# Fitting a minibinder to an iron-containing alcohol dehydrogenase

An oily patch on a protein offers a binder the chance to hide hydrocarbon from water, but any polar groups covered along the way need new partners. That was the problem on this iron-containing alcohol dehydrogenase from an uncultured Duncaniella species, where aromatic and aliphatic side chains lay among histidines and charged residues, mostly on helices. All structures and binding effects here were computed, and only experiments could confirm them.

The target, possibly one domain of the enzyme: FQCHMIEHAVGAYTDCNHGQGLAVIHPALYRHYLPEGAPKLARMAREVWGVHDNDDLRAANIGIDLLEDFIQEIGMPTRWSQMGITDEKVLRDSADTCVLTPGCCKKFTRDEIFDILKGQL

The 64-residue starting binder: MIKKFKDLSLEEQKKRAADVGFRILGLSEDEFKDFLKLQPELEPAMSDEEIEEELKKKDDFADL

Here is the predicted structure of the unmutated complex.
């Protein structure tokens, strides 16, 4: 559960709400899984959102956009600033210390994790 | 065109909230209940039994 391990590290430095942190991280992390994660993210798009597109990469992108739109529509944050988190150093420290999980479609480097987090400022 | 959440039926809203909250985001039961509070009509419409059943699908899309 790489997204959860990343959020636990951010939570350790910021004491932020865990559910809100997950909402900020998920769309960005999913985008960084592409194209490798496209088959599984297309399954998400088809099963949750009812996307009718046989191309896995197109379906995955639509599903991620719909996830982010839903998060905004229901009032969850999509950006760190909405949680009062603006310090890039905290995000760097979180990326450098988070637990790395095996078994993902793609293994992220510490720099890639930082880029994911920084992109949500 | 994909319908906005506010335009879904109540049963569709319950399913959408559970799919996102549990299957995608992997929220705990308590975190999901806090999430439901953002949608006042939805919170009373989901019983504890329905929440527990949907919780069994937790993390279905986590760590893709």
């Amino acid at each position: 559960f790489q997204c959860h391990m990343i959020e636990h590290a951010v939570g350790a430095y910021t004491d932020c709400n865990h559910g809100q942190g997950l909402a900020v991280i998920h769309p960005a992390l999913y985008r960084h899984y592409l194209p490798e994660g496209a088959p599984k993210l297309a399954r998400m798009a088809r099963e949750v959102w009812g996307v009718h597109d046989n191309d896995d990469l197109r379906a995955a992108n639509i599903g991620i956009d719909l996830l982010e739109d839903f998060i905004q529509e229901i009032g969850m944050p999509t950006r760190w600033s909405q949680m009062g988190i603006t310090d890039e150093k905290v995000l760097r420290d979180s990326a450098d210390t988070c637990v790395l999980t095996p078994g993902c479609c793609k293994k992220f480097t510490r720099d890639e994790i930082f880029d994911i987090l920084k992109g949500q400022l | 065109m994909i319908k906005k959440f506010k335009d879904l039926s109540l049963e569709e809203q319950k399913k959408r909230a559970a799919d996102v909250g549990f299957r995608i985001l992997g929220l705990s039961e308590d975190e999901f209940k806090d999430f439901l509070k953002l949608q006042p009509e939805l919170e009373p419409a989901m019983s504890d039994e329905e929440i527990e059943e949907e919780l069994k699908k937790k993390d279905d899309f986590a760590d893709l």

Each candidate was made from the best design so far, called the parent, and compared with it.

## The first helix and the C-terminal tail

The Leu25Asn and Asp60Asn changes seemed to hurt predicted binding badly. The binder's Leu25, at the end of its first helix, had rested on target His26 and made a backbone hydrogen bond to target His4. Asparagine hydrogen-bonded to His26 but lost the His4 link. In the tail, neutralizing Asp60 removed a salt bridge with target Arg43, and the whole binder shifted. One new polar contact apparently could not repay these losses.

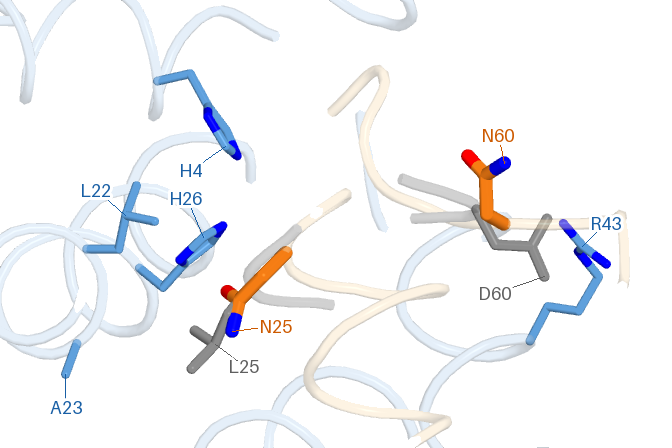
Leu25Asn and Asp60Asn with target His4, His26 and Arg43, showing old side chains in gray, new ones in orange and target residues in blue. These views use one predicted model apiece and draw its polar contacts as dashes; the discussion ignores those that don't recur across predictions.

The Phe22Ile and Leu25Phe mutant was expected to bind about as avidly as the parent. Binder position 22 had no steady contact either way. The ring at 25 reached beyond target His26 to Leu22, Ala23 and Ile71, but binder Arg16 and Asp63 lost hydrogen bonds to the target's backbone, perhaps cancelling the gain. Neither change was kept.

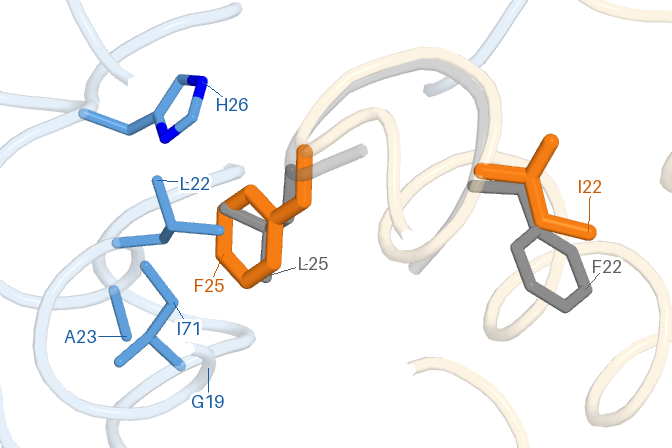
Leu25Phe and Phe22Ile with target Leu22, Ala23, His26 and Ile71.

For Ile2Thr and Phe61Met, the model expected binding to hold. Near the binder's N-terminus, threonine still touched target Leu66 and added a hydrogen bond to the backbone of Trp49. In the tail, Phe61 had covered target Arg43, Met44 and Val48 and hydrogen-bonded through its backbone to Tyr30, whereas methionine kept only Met44. The parent stayed.

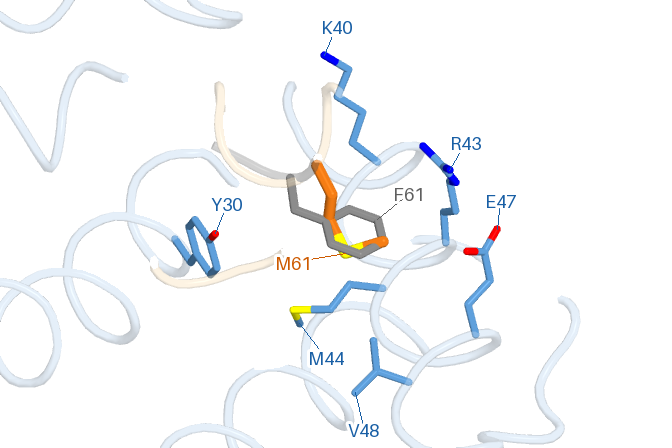
Phe61Met with target Tyr30, Arg43, Met44 and Val48.

Carrying Leu25Phe, Gln39Phe and Asp60Ser, the binder was predicted to bind better, and it became the new parent. Its Phe25 again spread across target Leu22, Ala23, His26 and Ile71. Phe39, in the loop after the second helix, added target Phe70 to the Ile74 contact that glutamine had made. Ser60 let go of target Arg43, but binder Asp59 took over the salt bridge. Burying more nonpolar surface plausibly helped, though no single change could be credited.

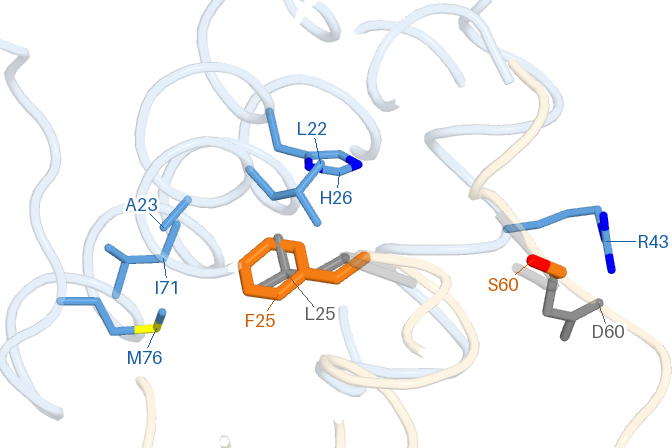
Leu25Phe and Asp60Ser with target Leu22, His26, Arg43 and Ile71.

## The loops facing target Phe70 and Glu73

Under Gly26Arg and Phe39Arg, the modelled interface became weaker. The binder's Gly26, in the loop after the first helix, had only grazed target His4, and arginine there lay against target Phe1. Arg39 kept target Ile74 and hydrogen-bonded to the backbone of Glu73, but gave up Phe70. Binder Phe5 and Lys6 also lost their backbone bonds to Glu73. A charged group was probably a poor substitute for a ring beside this oily patch.

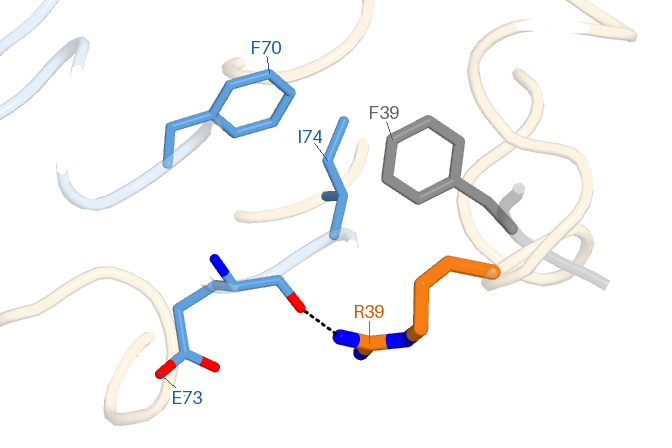
Phe39Arg with target Phe70, Glu73 and Ile74.

When Phe25Met, Phe39Trp and Phe61Trp were applied, predicted contact with the target weakened. The binder's Met25 no longer reached target Ala23 or Ile71, and Trp39, despite its size, lost target Phe70. Trp61 added target Glu47 and Val48 and exchanged a hydrogen bond to Tyr30 for one to Lys40. All three replacements were hydrophobic, suggesting that shape mattered as well as oiliness.

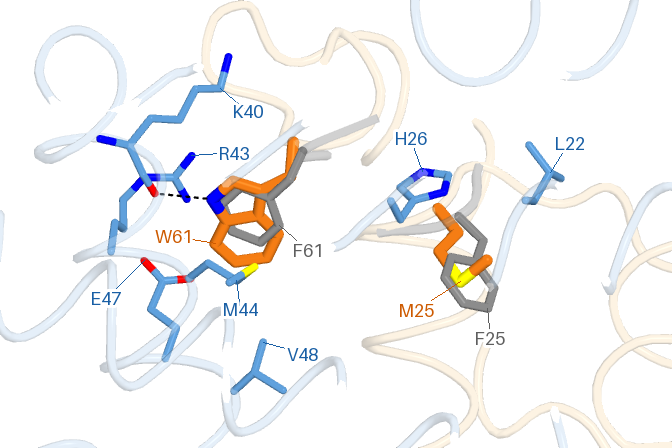
Phe61Trp and Phe25Met with target Leu22, His26, Lys40, Met44 and Val48.

The Ile2Leu, Phe5Asn and Phe25His changes seemed to hurt severely in the prediction. The binder could no longer be placed reliably, so there were no new contacts to read. In the parent, its Ile2 had touched target Leu66, Phe5 had covered target Phe70, and Phe25 had occupied the patch by target Ile71. Making both phenylalanines polar may have removed too much hydrophobic support.

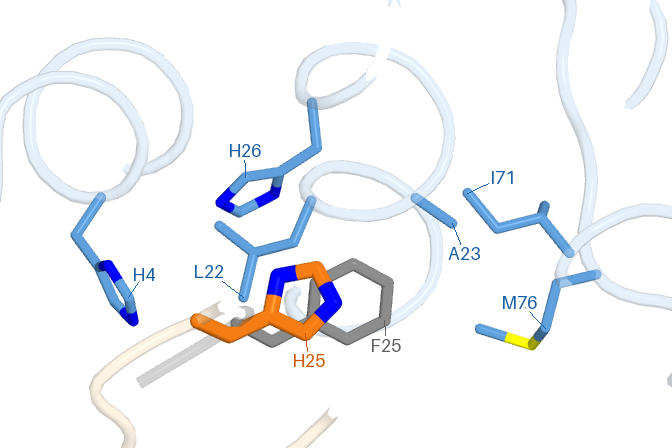
Phe25His with target Leu22, Ala23, His26 and Ile71.

The Ile2Ala, Phe5Ser and Phe39Trp mutant was expected to bind less avidly than the parent. The binder's Ala2 retained target Leu66 and picked up Trp49. Ser5 added a hydrogen bond to target Glu73 but left Phe70, while Trp39 this time held Phe70 and lost Ile74. In neither candidate did tryptophan bridge the two as phenylalanine had.

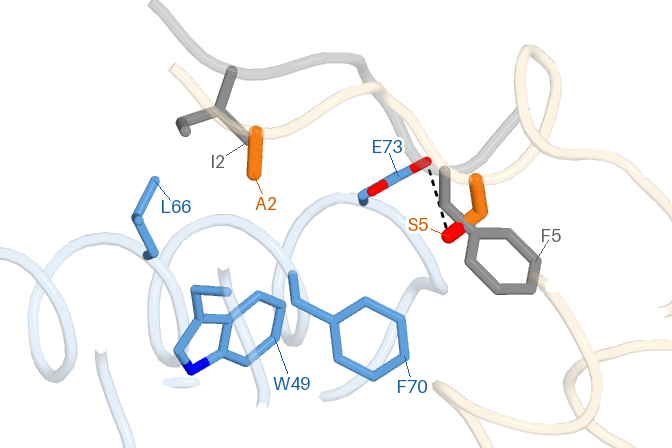
Ile2Ala and Phe5Ser with target Trp49, Leu66, Phe70 and Glu73.

## The faces of the binder's helices

For Phe25Tyr, Phe35Asn and Ala62Glu, the model expected binding to fall sharply. The binder's Tyr25 kept most of the old contacts but missed target Ile71. On the second helix, Phe35 had lain against target Ile74 and Met76, whereas asparagine merely brushed Met76 and Gly19. Tail position 62 touched target Phe1 before and after. Added polarity at two oily spots was a likely cause.

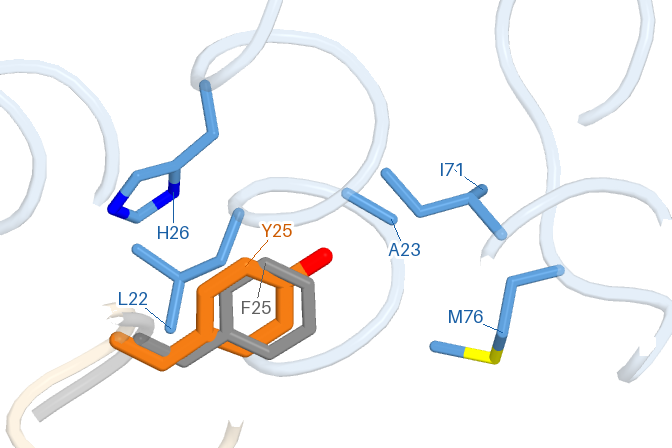
Phe25Tyr with target Leu22, His26, Ile71 and Met76.

Carrying Phe5Arg, Arg16Tyr and Phe25Leu, the binder was predicted to bind far worse and had no dependable placement. Its Arg16, on the first helix, had packed against target Trp49 and Phe70 and hydrogen-bonded to the backbone of Val48. Leucine at 25 had been compatible with the starting complex, so suspicion fell more on the other changes, which both disturbed residues covering target Phe70.

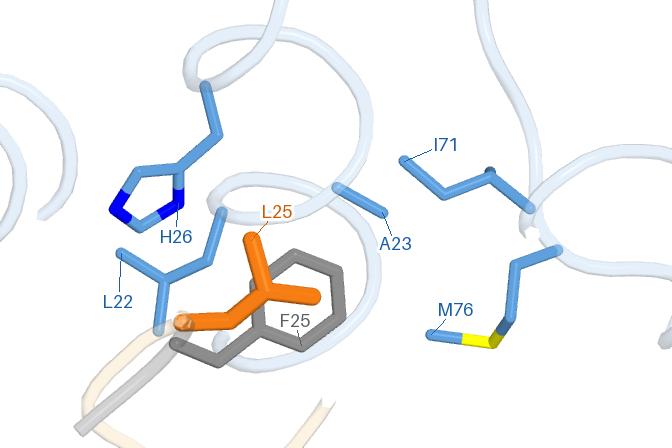
Phe25Leu with target Leu22, Ala23, His26 and Ile71.

Under Lys4Arg, Phe35Tyr and Asp59Asn, the modelled interface became neither stronger nor weaker. Binder position 4 loosened its touch on target Glu73, and Tyr35 kept target Met76 but not Ile74. Asn59 gave up the salt bridge with target Arg43, yet also removed a negative charge near Glu47, which may have evened things out. Binder Leu64 gained contacts with target Gln2 and Cys104. The parent was retained.

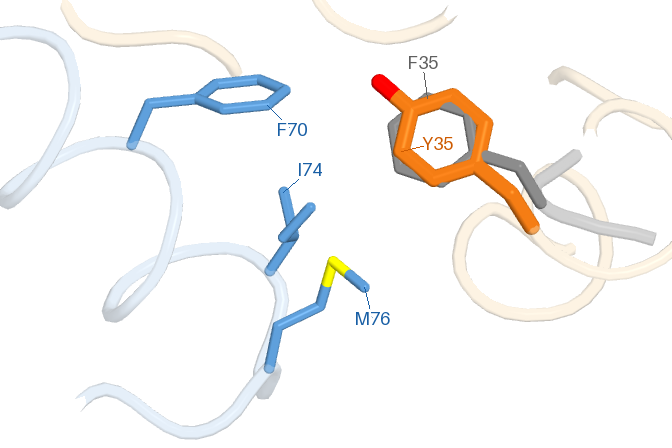
Phe35Tyr with target Phe70, Ile74 and Met76.

When Phe22Ile, Glu29Phe and Glu52Arg were applied, predicted binding strengthened, and all three were carried forward. These positions, one on each binder helix, made no steady target contact before or after, and binder Lys6 and Arg16 actually lost hydrogen bonds to the target. The contacts did not explain the gain, though an effect on the binder's fold or overall charge was possible.

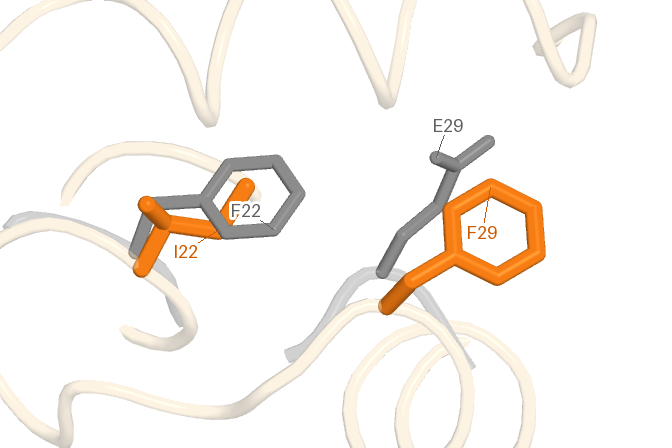
Phe22Ile and Glu29Phe, with no target residue near enough to draw.

## The tail around target Tyr30 and Met44

The Phe5Arg, Phe25Ile and Phe61His changes seemed to do great harm to predicted binding. The binder's Arg5 formed a salt bridge with target Glu73 but abandoned Phe70. Ile25 held only target Leu22 and lost the backbone bond to His4. His61 left target Tyr30, Lys40, Arg43 and Met44, only skimming Glu47. With three phenylalanines gone, the binder shifted, and its Arg23 lost a salt bridge with Glu47.

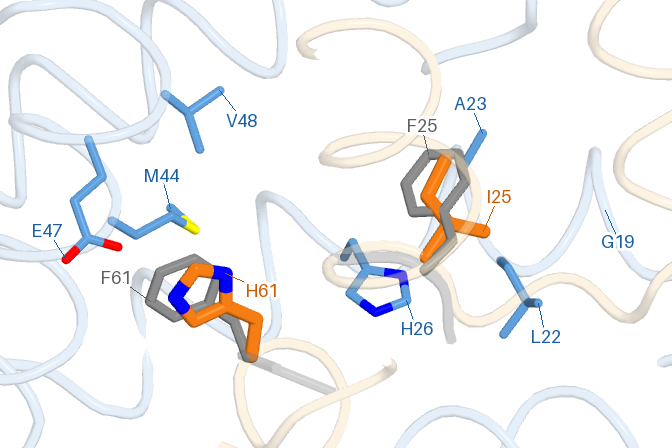
Phe25Ile and Phe61His with target Leu22, His26, Met44 and Glu47.

The Phe25Tyr, Phe61Ala and Leu64Ile mutant was expected to bind far less avidly than the parent. The binder's Tyr25 lay on target His26 and Leu67, losing Leu22, Ala23 and Ile71. Ala61 was too short to do more than graze target Tyr30 and Met44. Ile64 preserved leucine's packing against target Tyr30, Tyr33, Lys40 and Leu41, though not its backbone bond to Tyr33, so the first two changes looked more costly.

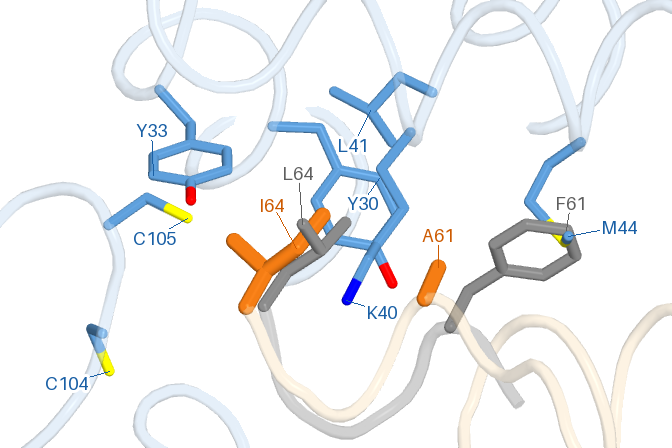
Leu64Ile and Phe61Ala with target Tyr30, Tyr33, Leu41 and Met44.

## The chain ends and the rim

For Met1Gly and Asp34Glu, the model expected binding to rise, and this candidate became the parent. Binder position 1 had no steady target contact in either form. On the second helix, Asp34 had just brushed target Asn17, and glutamate made no lasting contact. Nearby, binder Leu38 gained packing against target Ile74, but the changed residues' own contacts offered no explanation.

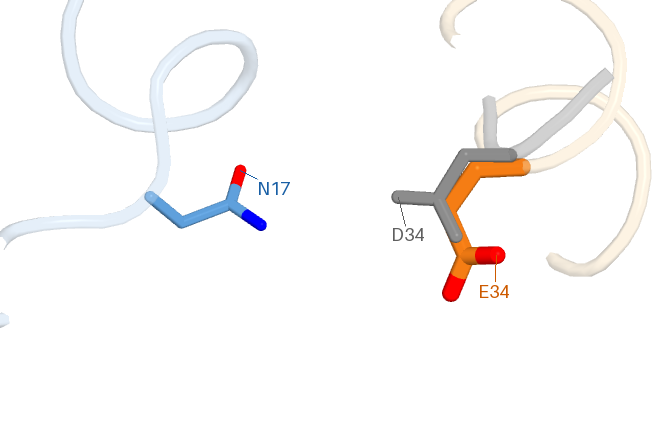
Asp34Glu with target Asn17.

Carrying Ile2Ala, Leu27Met and Leu64Met, the binder was predicted to bind much like the parent, which stayed. Its Ala2 nearly lost target Leu66, and loop position 27 traded a glancing contact with target Leu22 for equally faint ones with His4 and Gly19. Met64 lay against the same target residues as leucine, suggesting some tolerance for different aliphatic shapes.

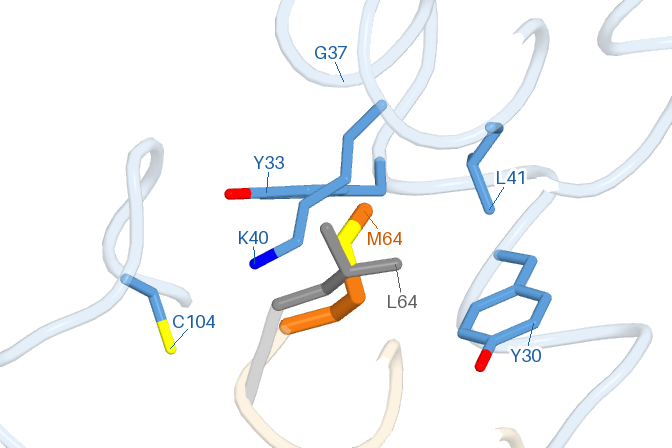
Leu64Met with target Tyr30, Tyr33, Lys40 and Leu41.

Under Ser28Asn and Leu55Ile, the modelled interface was essentially unchanged. Both were conservative swaps, in a binder loop and the third helix respectively, and neither position had a steady target contact before or after. They were not kept.

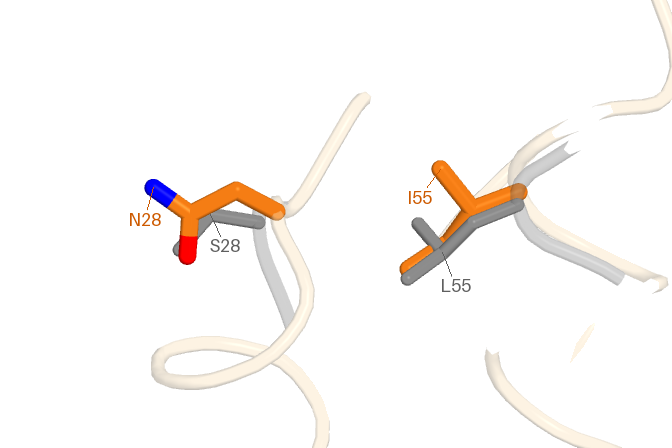
Ser28Asn and Leu55Ile, with no target residue close enough to show.

## What the target asked of a binder

The best design overall was the candidate that introduced Met1Gly and Asp34Glu, having inherited Phe22Ile, Leu25Phe, Glu29Phe, Gln39Phe, Glu52Arg and Asp60Ser. It was predicted to bind far better than the starting design, with a confidently modelled interface.

Its sequence: GIKKFKDLSLEEQKKRAADVGIRIFGLSFDEFKEFLKLFPELEPAMSDEEIREELKKKDSFADL

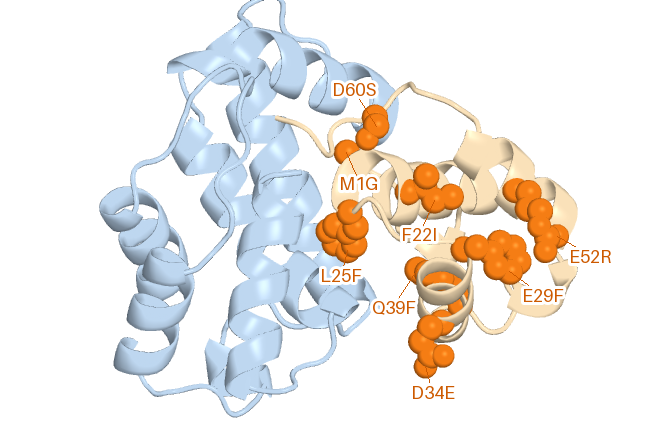
The whole final complex, with the target pale blue, the binder pale orange and side chains that differ from the start as orange spheres.

The predictions favored a broad hydrophobic face built around phenylalanines. Binder Phe25 covered target Leu22, Ala23, His26 and Ile71, and no alternative tried there reached Ile71. Binder Phe5, Phe35 and Phe39 shared the patch of target Phe70, Ile74 and Met76, while binder Phe61 lay over target Lys40, Arg43 and Met44. Aliphatic binder residues filled in: Val20 against target Trp49 and Phe70, Ile24 against Tyr30, Met44, Val48 and Leu67, and leucine or methionine at 64 against Tyr30, Tyr33 and Leu41.

Around that face, the favored design paired binder Arg23, Asp59 and Asp63 with target Glu47, Arg43 and Lys40 respectively, though the Asp59 bridge appeared dispensable. Binder backbone groups hydrogen-bonded to target His4, His26, Tyr30 and Glu73.

Since changes always came in groups, the warnings remained inferences. The predictions disfavored designs with polar or small residues at binder positions 5 and 61, asparagine at 35, tryptophan or arginine at 39, and polar residues or tyrosine at 25. Above all, they argued against giving up a well-seated ring for a new hydrogen bond or salt bridge.